The target was a bacterial Clp ATPase C-terminal domain-containing protein.

Target sequence: MGRLPVVGSVSQLEAEALVRILVEPRNALVKQYQRLFEFEDIELDVTEEALAAIADQALSRGTGARGLRAILEEVLLDVMYELPGDDEAGRVVVDLDSVQGETPPTVVPRSADHPDRAAS

Starting minibinder sequence: MSDLERLHNFAVKVLEARIAKAEEIIKESPEEAKRWLKKTLRWVRKLIKFFKEQGFDPEGISILERLEERIKEMLEALQ

Predicted starting complex, target first:
Amino acid sequence: MGRLPVVGSVSQLEAEALVRILVEPRNALVKQYQRLFEFEDIELDVTEEALAAIADQALSRGTGARGLRAILEEVLLDVMYELPGDDEAGRVVVDLDSVQGETPPTVVPRSADHPDRAAS
Amino acid sequence: MSDLERLHNFAVKVLEARIAKAEEIIKESPEEAKRWLKKTLRWVRKLIKFFKEQGFDPEGISILERLEERIKEMLEALQ
């Protein structure tokens, strides 16, 4: 359903605040889970569209900031489940489709992601 | 709950899911299950090292060590 176009919408302001919690440098939830990917030398990239979708789902569930972590973990579990010991993965991209459950997060091989990083 | 405790809980969920998957893979391809478990074993060892370096609660580290032992037992059974 469409929202009011005005910036003062409560739902839109709440979503923007939740996105800040996800990515604000001092308290970024995404950064905390990046540490697990770093053990495998894998970058985690969560797109702006994905962040907005995570925030919207948390609002829709009525859980607010508490729900952000749950939704993020649901998405990351699907990809982290596949990655231990994957020497070829260089970057994981969580996009809108990933959050909506339509596709798994995209795994970019090291050679395709940064050709210079793949050189020996 | 602290950020480190949450990260630990997430890692345990991933490990448990991978162990459950290995039990399914064994029925169809023991060689694939062996590869899967060896990858999981390397990862749990990195997790144990990390949480020990952070000074994490010994009971939490023990959980990871029991999962490591279970993976090792499954690998032995497949040899």

All structures and binding outcomes described here were predicted by computation, and none was measured in an experiment.

The first candidate, Phe50Arg in the binder's second helix, had a predicted hold on the target neither firmer nor looser than the starting design's. Arginine rested against target Phe39, as phenylalanine had, and added a hydrogen bond to its backbone. Binder Lys46 lost its own bond to that backbone while new bonds formed elsewhere, so gains and losses may have cancelled. The starting design remained the current lead.

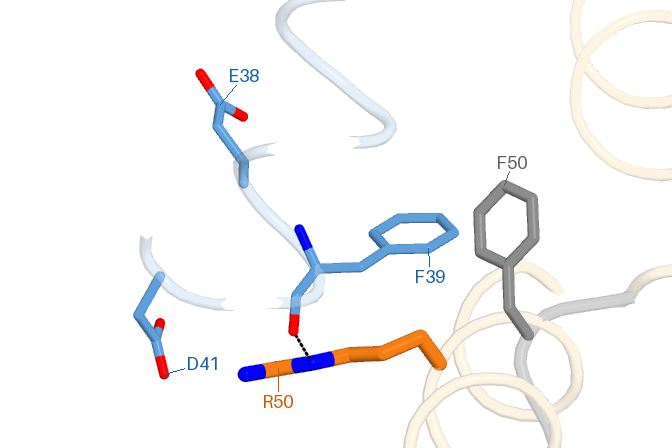
Phe50Arg near target Phe39 and Asp41, with the old side chain in gray, the new one in orange and target residues in blue. In every panel, a dashed line is a polar contact in that particular model; the discussion ignores those that don't recur across predictions.

When Lys39Gln was introduced into the second helix, predicted binding held steady. Lysine had lain against target Gly85, and glutamine reached Pro84 as well. The positive charge seemed dispensable here, but the substitution brought no advantage and was set aside.

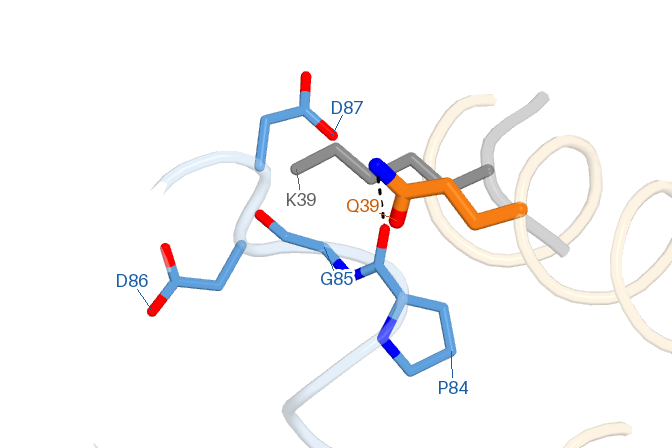
Lys39Gln beside target Pro84, Gly85, Asp86 and Asp87.

Carrying Lys21Arg in its first helix, the binder formed a modelled interaction that matched the current lead's. Both side chains are long, flexible and positively charged, and both lay against target Tyr81. The lysine stayed.

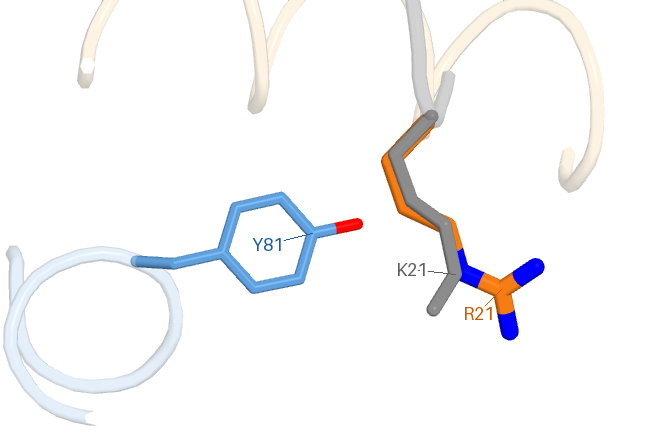
Lys21Arg next to target Tyr81.

When the same position took on Lys21Ile, the predicted result was a large loss of binding. Lysine's contact with target Tyr81 could not be compared with a new one, because the binder had no reliable placement. A shorter, branched, uncharged side chain was apparently a poor substitute, and it was dropped.

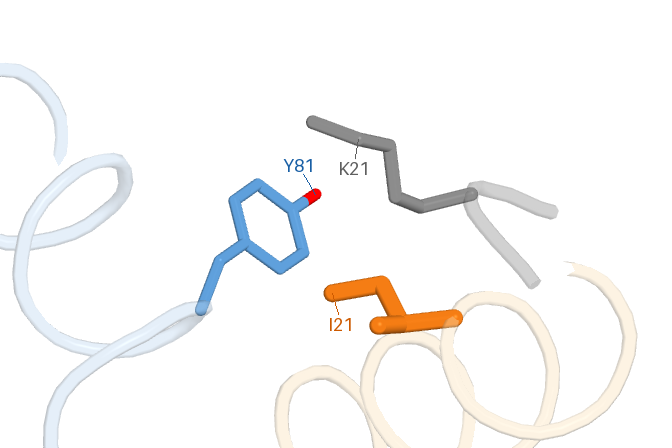
Lys21Ile with target Tyr81.

Together, Phe10Tyr and Arg42Val sharply reduced predicted binding, leaving no trustworthy model of the complex. In the first helix, Phe10 had nestled among target Tyr33, Leu36, Glu73, Leu76, Leu77 and Met80, whereas Arg42, in the second, only grazed target Gly85. Burying a hydroxyl in that largely hydrophobic site could be costly, though the pairing prevented firm blame. Neither substitution was kept.

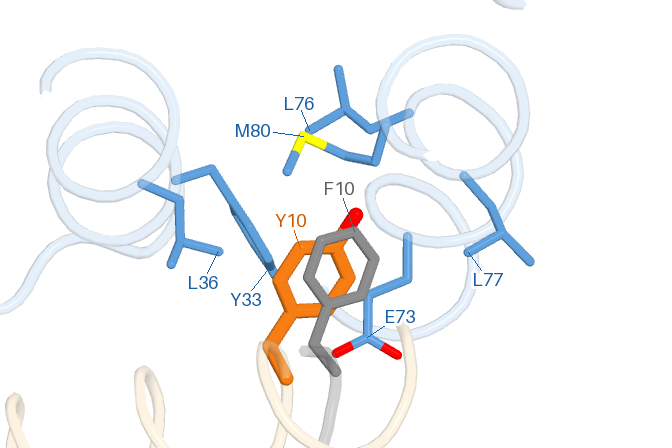
Phe10Tyr among target Tyr33, Leu36, Glu73, Leu76, Leu77 and Met80.

For Leu7Asp, in the first helix, the computed change in binding was a steep decrease. Leucine had pressed against target Tyr33 and Leu36, and with aspartate no dependable arrangement emerged. A short, charged side chain probably gave up water without finding a partner on this greasy surface. The current lead stood.

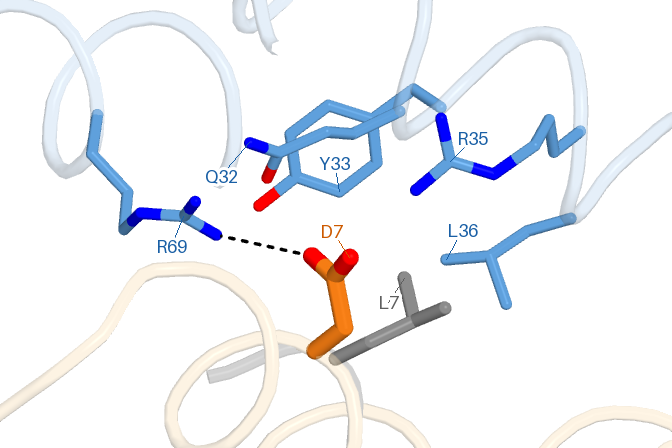
Leu7Asp near target Gln32, Tyr33, Leu36 and Arg69.

Judged against the current lead, the candidate combining Phe10Tyr and Arg18Leu had a far looser predicted hold, and its position on the target was uncertain. Besides altering the residue in the hydrophobic site, it removed a first-helix arginine that had touched target Tyr81 and Pro84 and hydrogen-bonded to the Tyr81 backbone. Phe10Tyr was now common to two large losses, which raised suspicion without isolating it. This pair was also discarded.

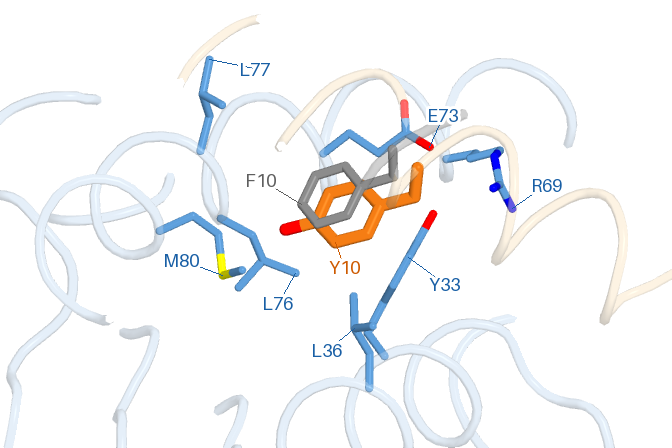
Phe10Tyr surrounded by target Tyr33, Leu36, Glu73, Leu77 and Met80.

With Lys13Arg and Ala17Leu introduced into the first helix, we saw tighter predicted binding. Position 13 merely traded a glancing contact with target Glu73 for one with Leu77. At position 17, alanine had touched only target Tyr81, while the larger leucine reached Leu77 too. Fuller hydrophobic packing was a plausible cause, although neither substitution was tried alone. Both were carried forward as the new current lead.

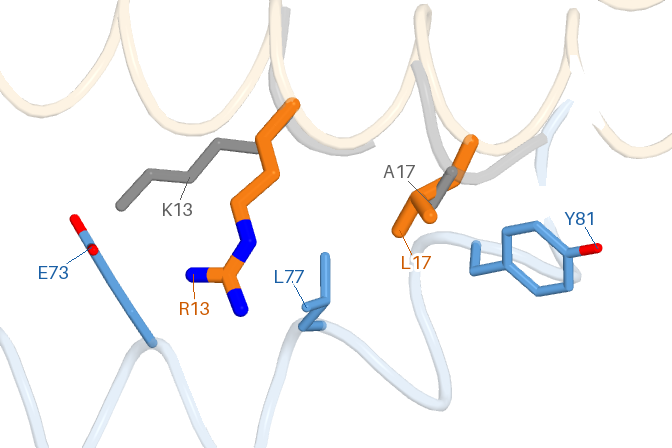
Ala17Leu and Lys13Arg facing target Glu73, Leu77 and Tyr81.

Carrying Lys21Met, the binder was predicted to interact more weakly than the current lead. Methionine lay against target Tyr81 just as lysine had, so the contacts did not explain the decline. Since arginine had been tolerated and isoleucine had not, the position appeared to prefer a positive charge on a long side chain. Lys21 was retained.

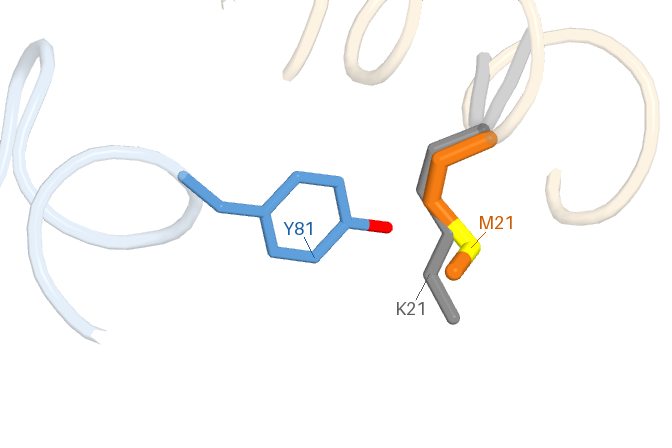
Lys21Met alongside target Tyr81.

When the first helix took on Val14Tyr, the result was a loss of predicted binding. Tyrosine preserved valine's contact with target Met80 and added a hydrogen bond to target Glu40. However, binder Arg18 let go of target Tyr81 and Pro84, and new bonds to Tyr81 from binder Lys21 and Glu24 evidently did not compensate. The bulky ring may have displaced a useful neighbour, and valine stayed.

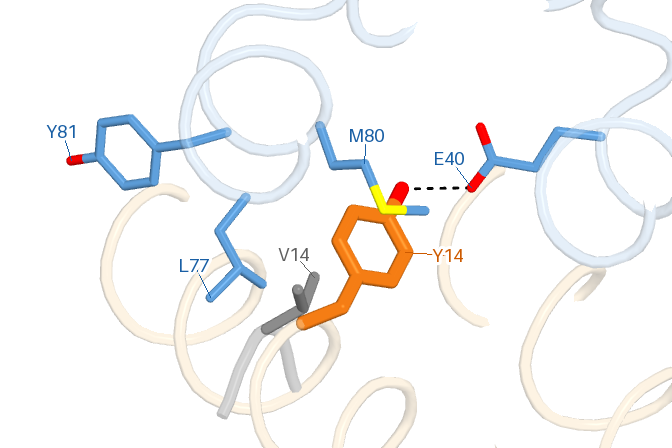
Val14Tyr near target Glu40, Leu77, Met80 and Tyr81.

In this binder, Leu7Asn reduced modelled binding. Leucine in the current lead fitted against target Gln32, Tyr33 and Leu36, and asparagine exchanged that packing for hydrogen bonds to target Gln32 and Arg69. Binder Trp36 also lost touch with target Tyr81. As with aspartate, a polar group seemed unable to replace hydrophobic contact, so the substitution was not adopted.

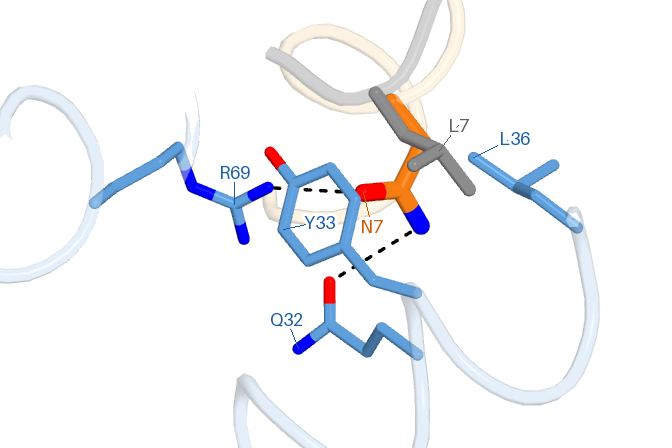
Leu7Asn among target Gln32, Tyr33, Leu36 and Arg69.

For Leu7Val, the predicted change in binding was negligible. The smaller valine no longer reached target Gln32 but still met Tyr33 and Leu36, suggesting that these were the contacts that mattered. The current lead kept its leucine.

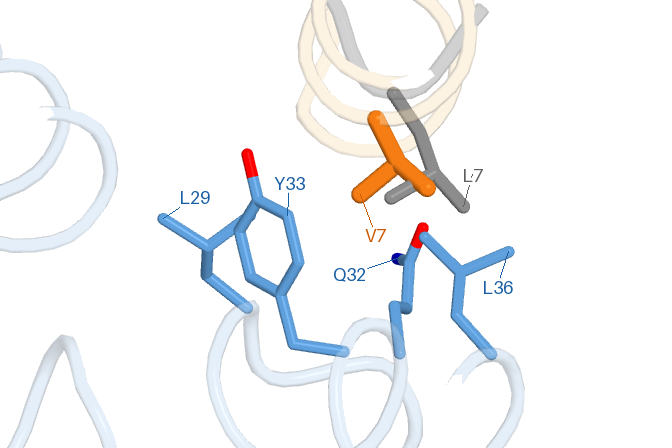
Leu7Val near target Leu29, Gln32, Tyr33 and Leu36.

Set against the current lead, the Leu17Tyr candidate had about the same predicted grip. Tyrosine kept the contact with target Tyr81, gave up Leu77 and hydrogen-bonded to Glu82. Binder Lys21 and Trp36 also shifted from target Tyr81 to Glu82, with the lysine forming a salt bridge. It looked like an even trade, and Leu17 remained.

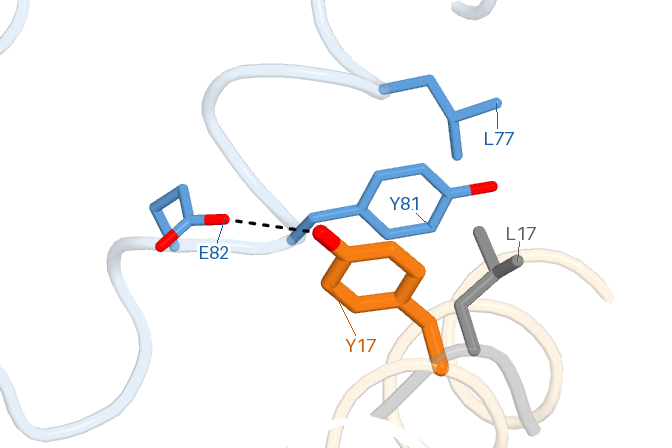
Leu17Tyr beside target Leu77, Tyr81 and Glu82.

When Leu7Ile and Phe50Leu went in together, predicted binding loosened. Isoleucine held on to target Gln32 and Leu36 but lost Tyr33. Leucine at position 50 still touched target Phe39 but lost Arg35, which phenylalanine reached in the current lead. Thinner packing at either site could have been responsible, and neither substitution went forward.

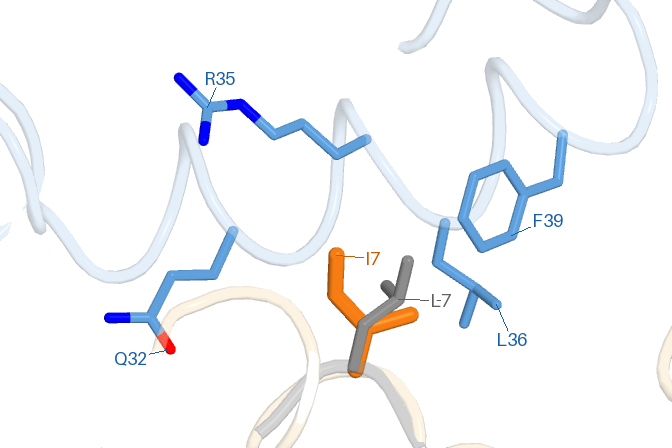
Leu7Ile near target Gln32, Arg35, Leu36 and Phe39, with the old binder superimposed on the new pose.

With Lys39Val, the binder formed a weaker computed interaction than the current lead. Valine added target Pro84 to lysine's contact with Gly85, just as the tolerated glutamine had, so local contacts did not account for the difference. Valine's lower preference for helices, or its lack of a polar tip, might have mattered. The lysine was kept.

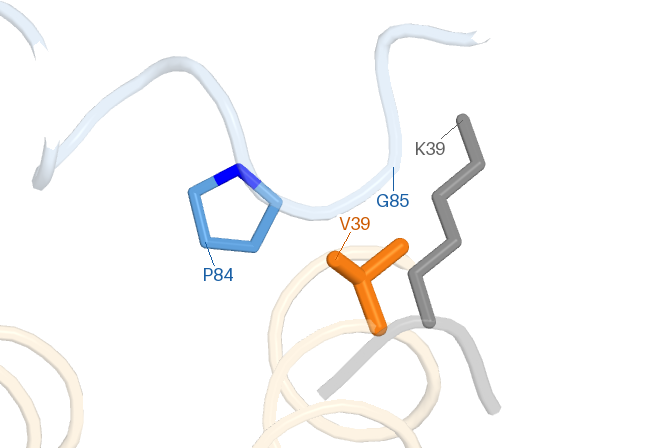
Lys39Val next to target Pro84 and Gly85.

When the first helix took on Arg6Lys, the predicted result was an improvement in binding. Both residues lay against target Arg69, placing positive charges close together, so the contacts offered no clear explanation. The slimmer lysine may have accommodated that repulsion more easily. This candidate became the current lead.

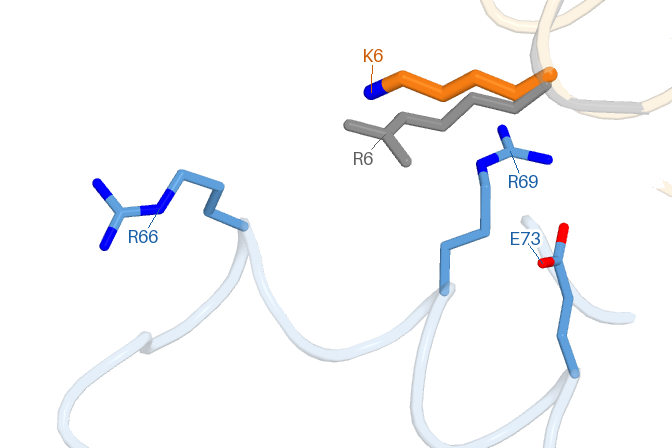
Arg6Lys near target Arg66, Arg69 and Glu73.

In this binder, Arg42Leu with Phe50Arg lowered predicted binding. Position 42 lost its faint touch on target Gly85. Arg50 gave up target Arg35, kept Phe39, bonded to its backbone and formed a salt bridge with Asp41. Farther away, binder Asp3 and Lys6 lost contact with target Arg69. Phe50Arg alone had been neutral, which cast suspicion on Arg42Leu, but that comparison came from an earlier lead. Both were left behind.

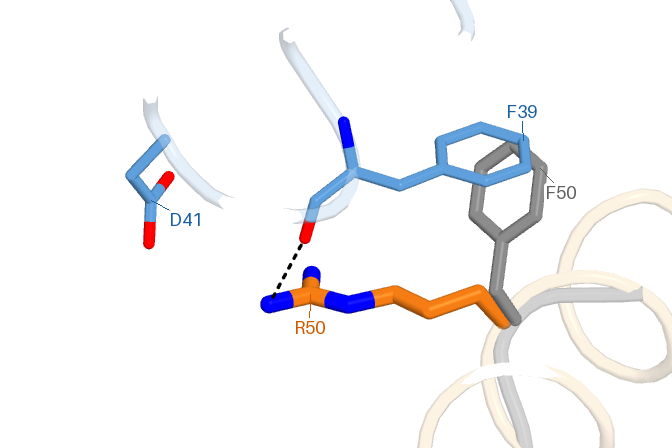
Phe50Arg by target Phe39 and Asp41, with the old binder overlaid on the new pose.

For Thr40Val, in the second helix, the computed change in binding was a large increase. Threonine had made no lasting contact with the target, whereas valine, similar in shape but with a methyl replacing the hydroxyl, settled against target Pro84. Binder Arg18 gained a salt bridge with target Glu40, and binder Arg13 and Val14 packed against target Leu77 and Tyr81, respectively. Some contacts lapsed, including that of binder Phe10 with target Leu76. A nonpolar surface against the proline probably helped both helices seat better, and this became the current lead.

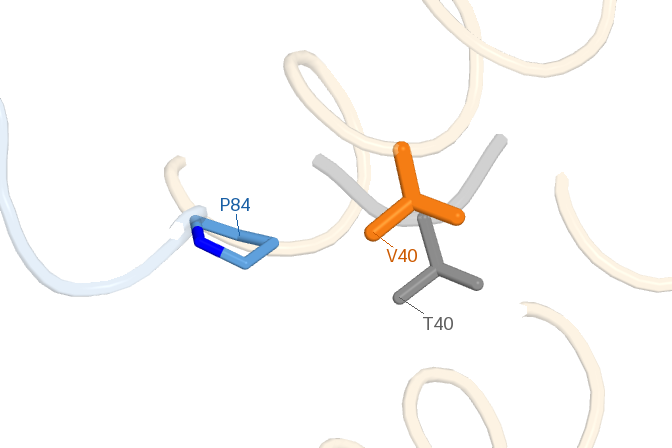
Thr40Val facing target Pro84.

Compared with the current lead, the Lys46Trp candidate's predicted hold was essentially unchanged. This second-helix position touched target Phe39 with either side chain, and binder Val14 lost its contact with target Tyr81. The larger ring found no additional partner and was not kept.

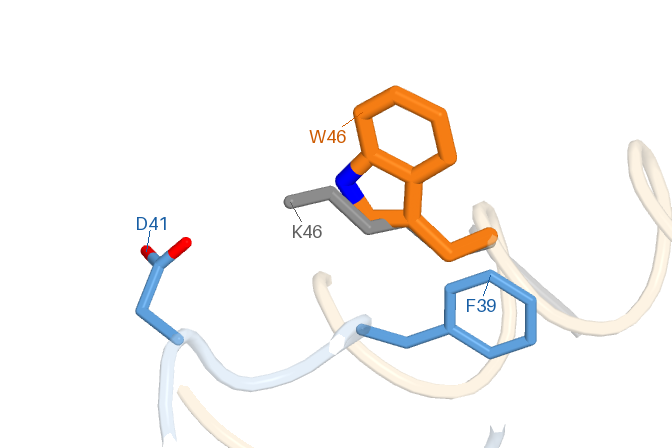
Lys46Trp near target Phe39 and Asp41.

The best design overall therefore carried Arg6Lys, Lys13Arg, Ala17Leu and Thr40Val. It had a confidently modelled interface and was predicted to bind far better than the starting design.

Final sequence: MSDLEKLHNFAVRVLELRIAKAEEIIKESPEEAKRWLKKVLRWVRKLIKFFKEQGFDPEGISILERLEERIKEMLEALQ

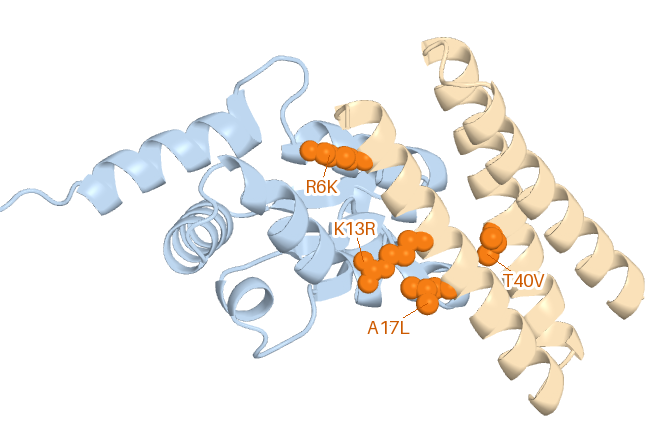
The final complex, with the target in pale blue, the binder in pale orange and side chains that differ from the start as orange spheres.

Taken together, the predictions favored a hydrophobic face on the binder's first helix. That meant leucine or valine at position 7 against target Tyr33 and Leu36, phenylalanine at 10 in the site lined by target Leu77 and Met80, a compact valine at 14, and leucine or tyrosine at 17 against target Tyr81. On the second helix, they favored valine at 40 against target Pro84, with Trp43, Leu47 and Phe50 gathered around target Phe39, though Trp43 and Leu47 were never varied. Around this core, they preferred lysine to arginine at binder position 6, a long, positively charged residue at 21, and lysine or glutamine at 39, while the retained Arg18 paired with target Glu40.

The predictions disfavored small polar or acidic residues at position 7, a bulky ring at 14, uncharged hydrophobic residues at 21, valine at 39 and, less certainly, tyrosine at 10. New hydrogen bonds did not by themselves improve predicted binding, and the largest gain came from placing a small nonpolar side chain against target Pro84.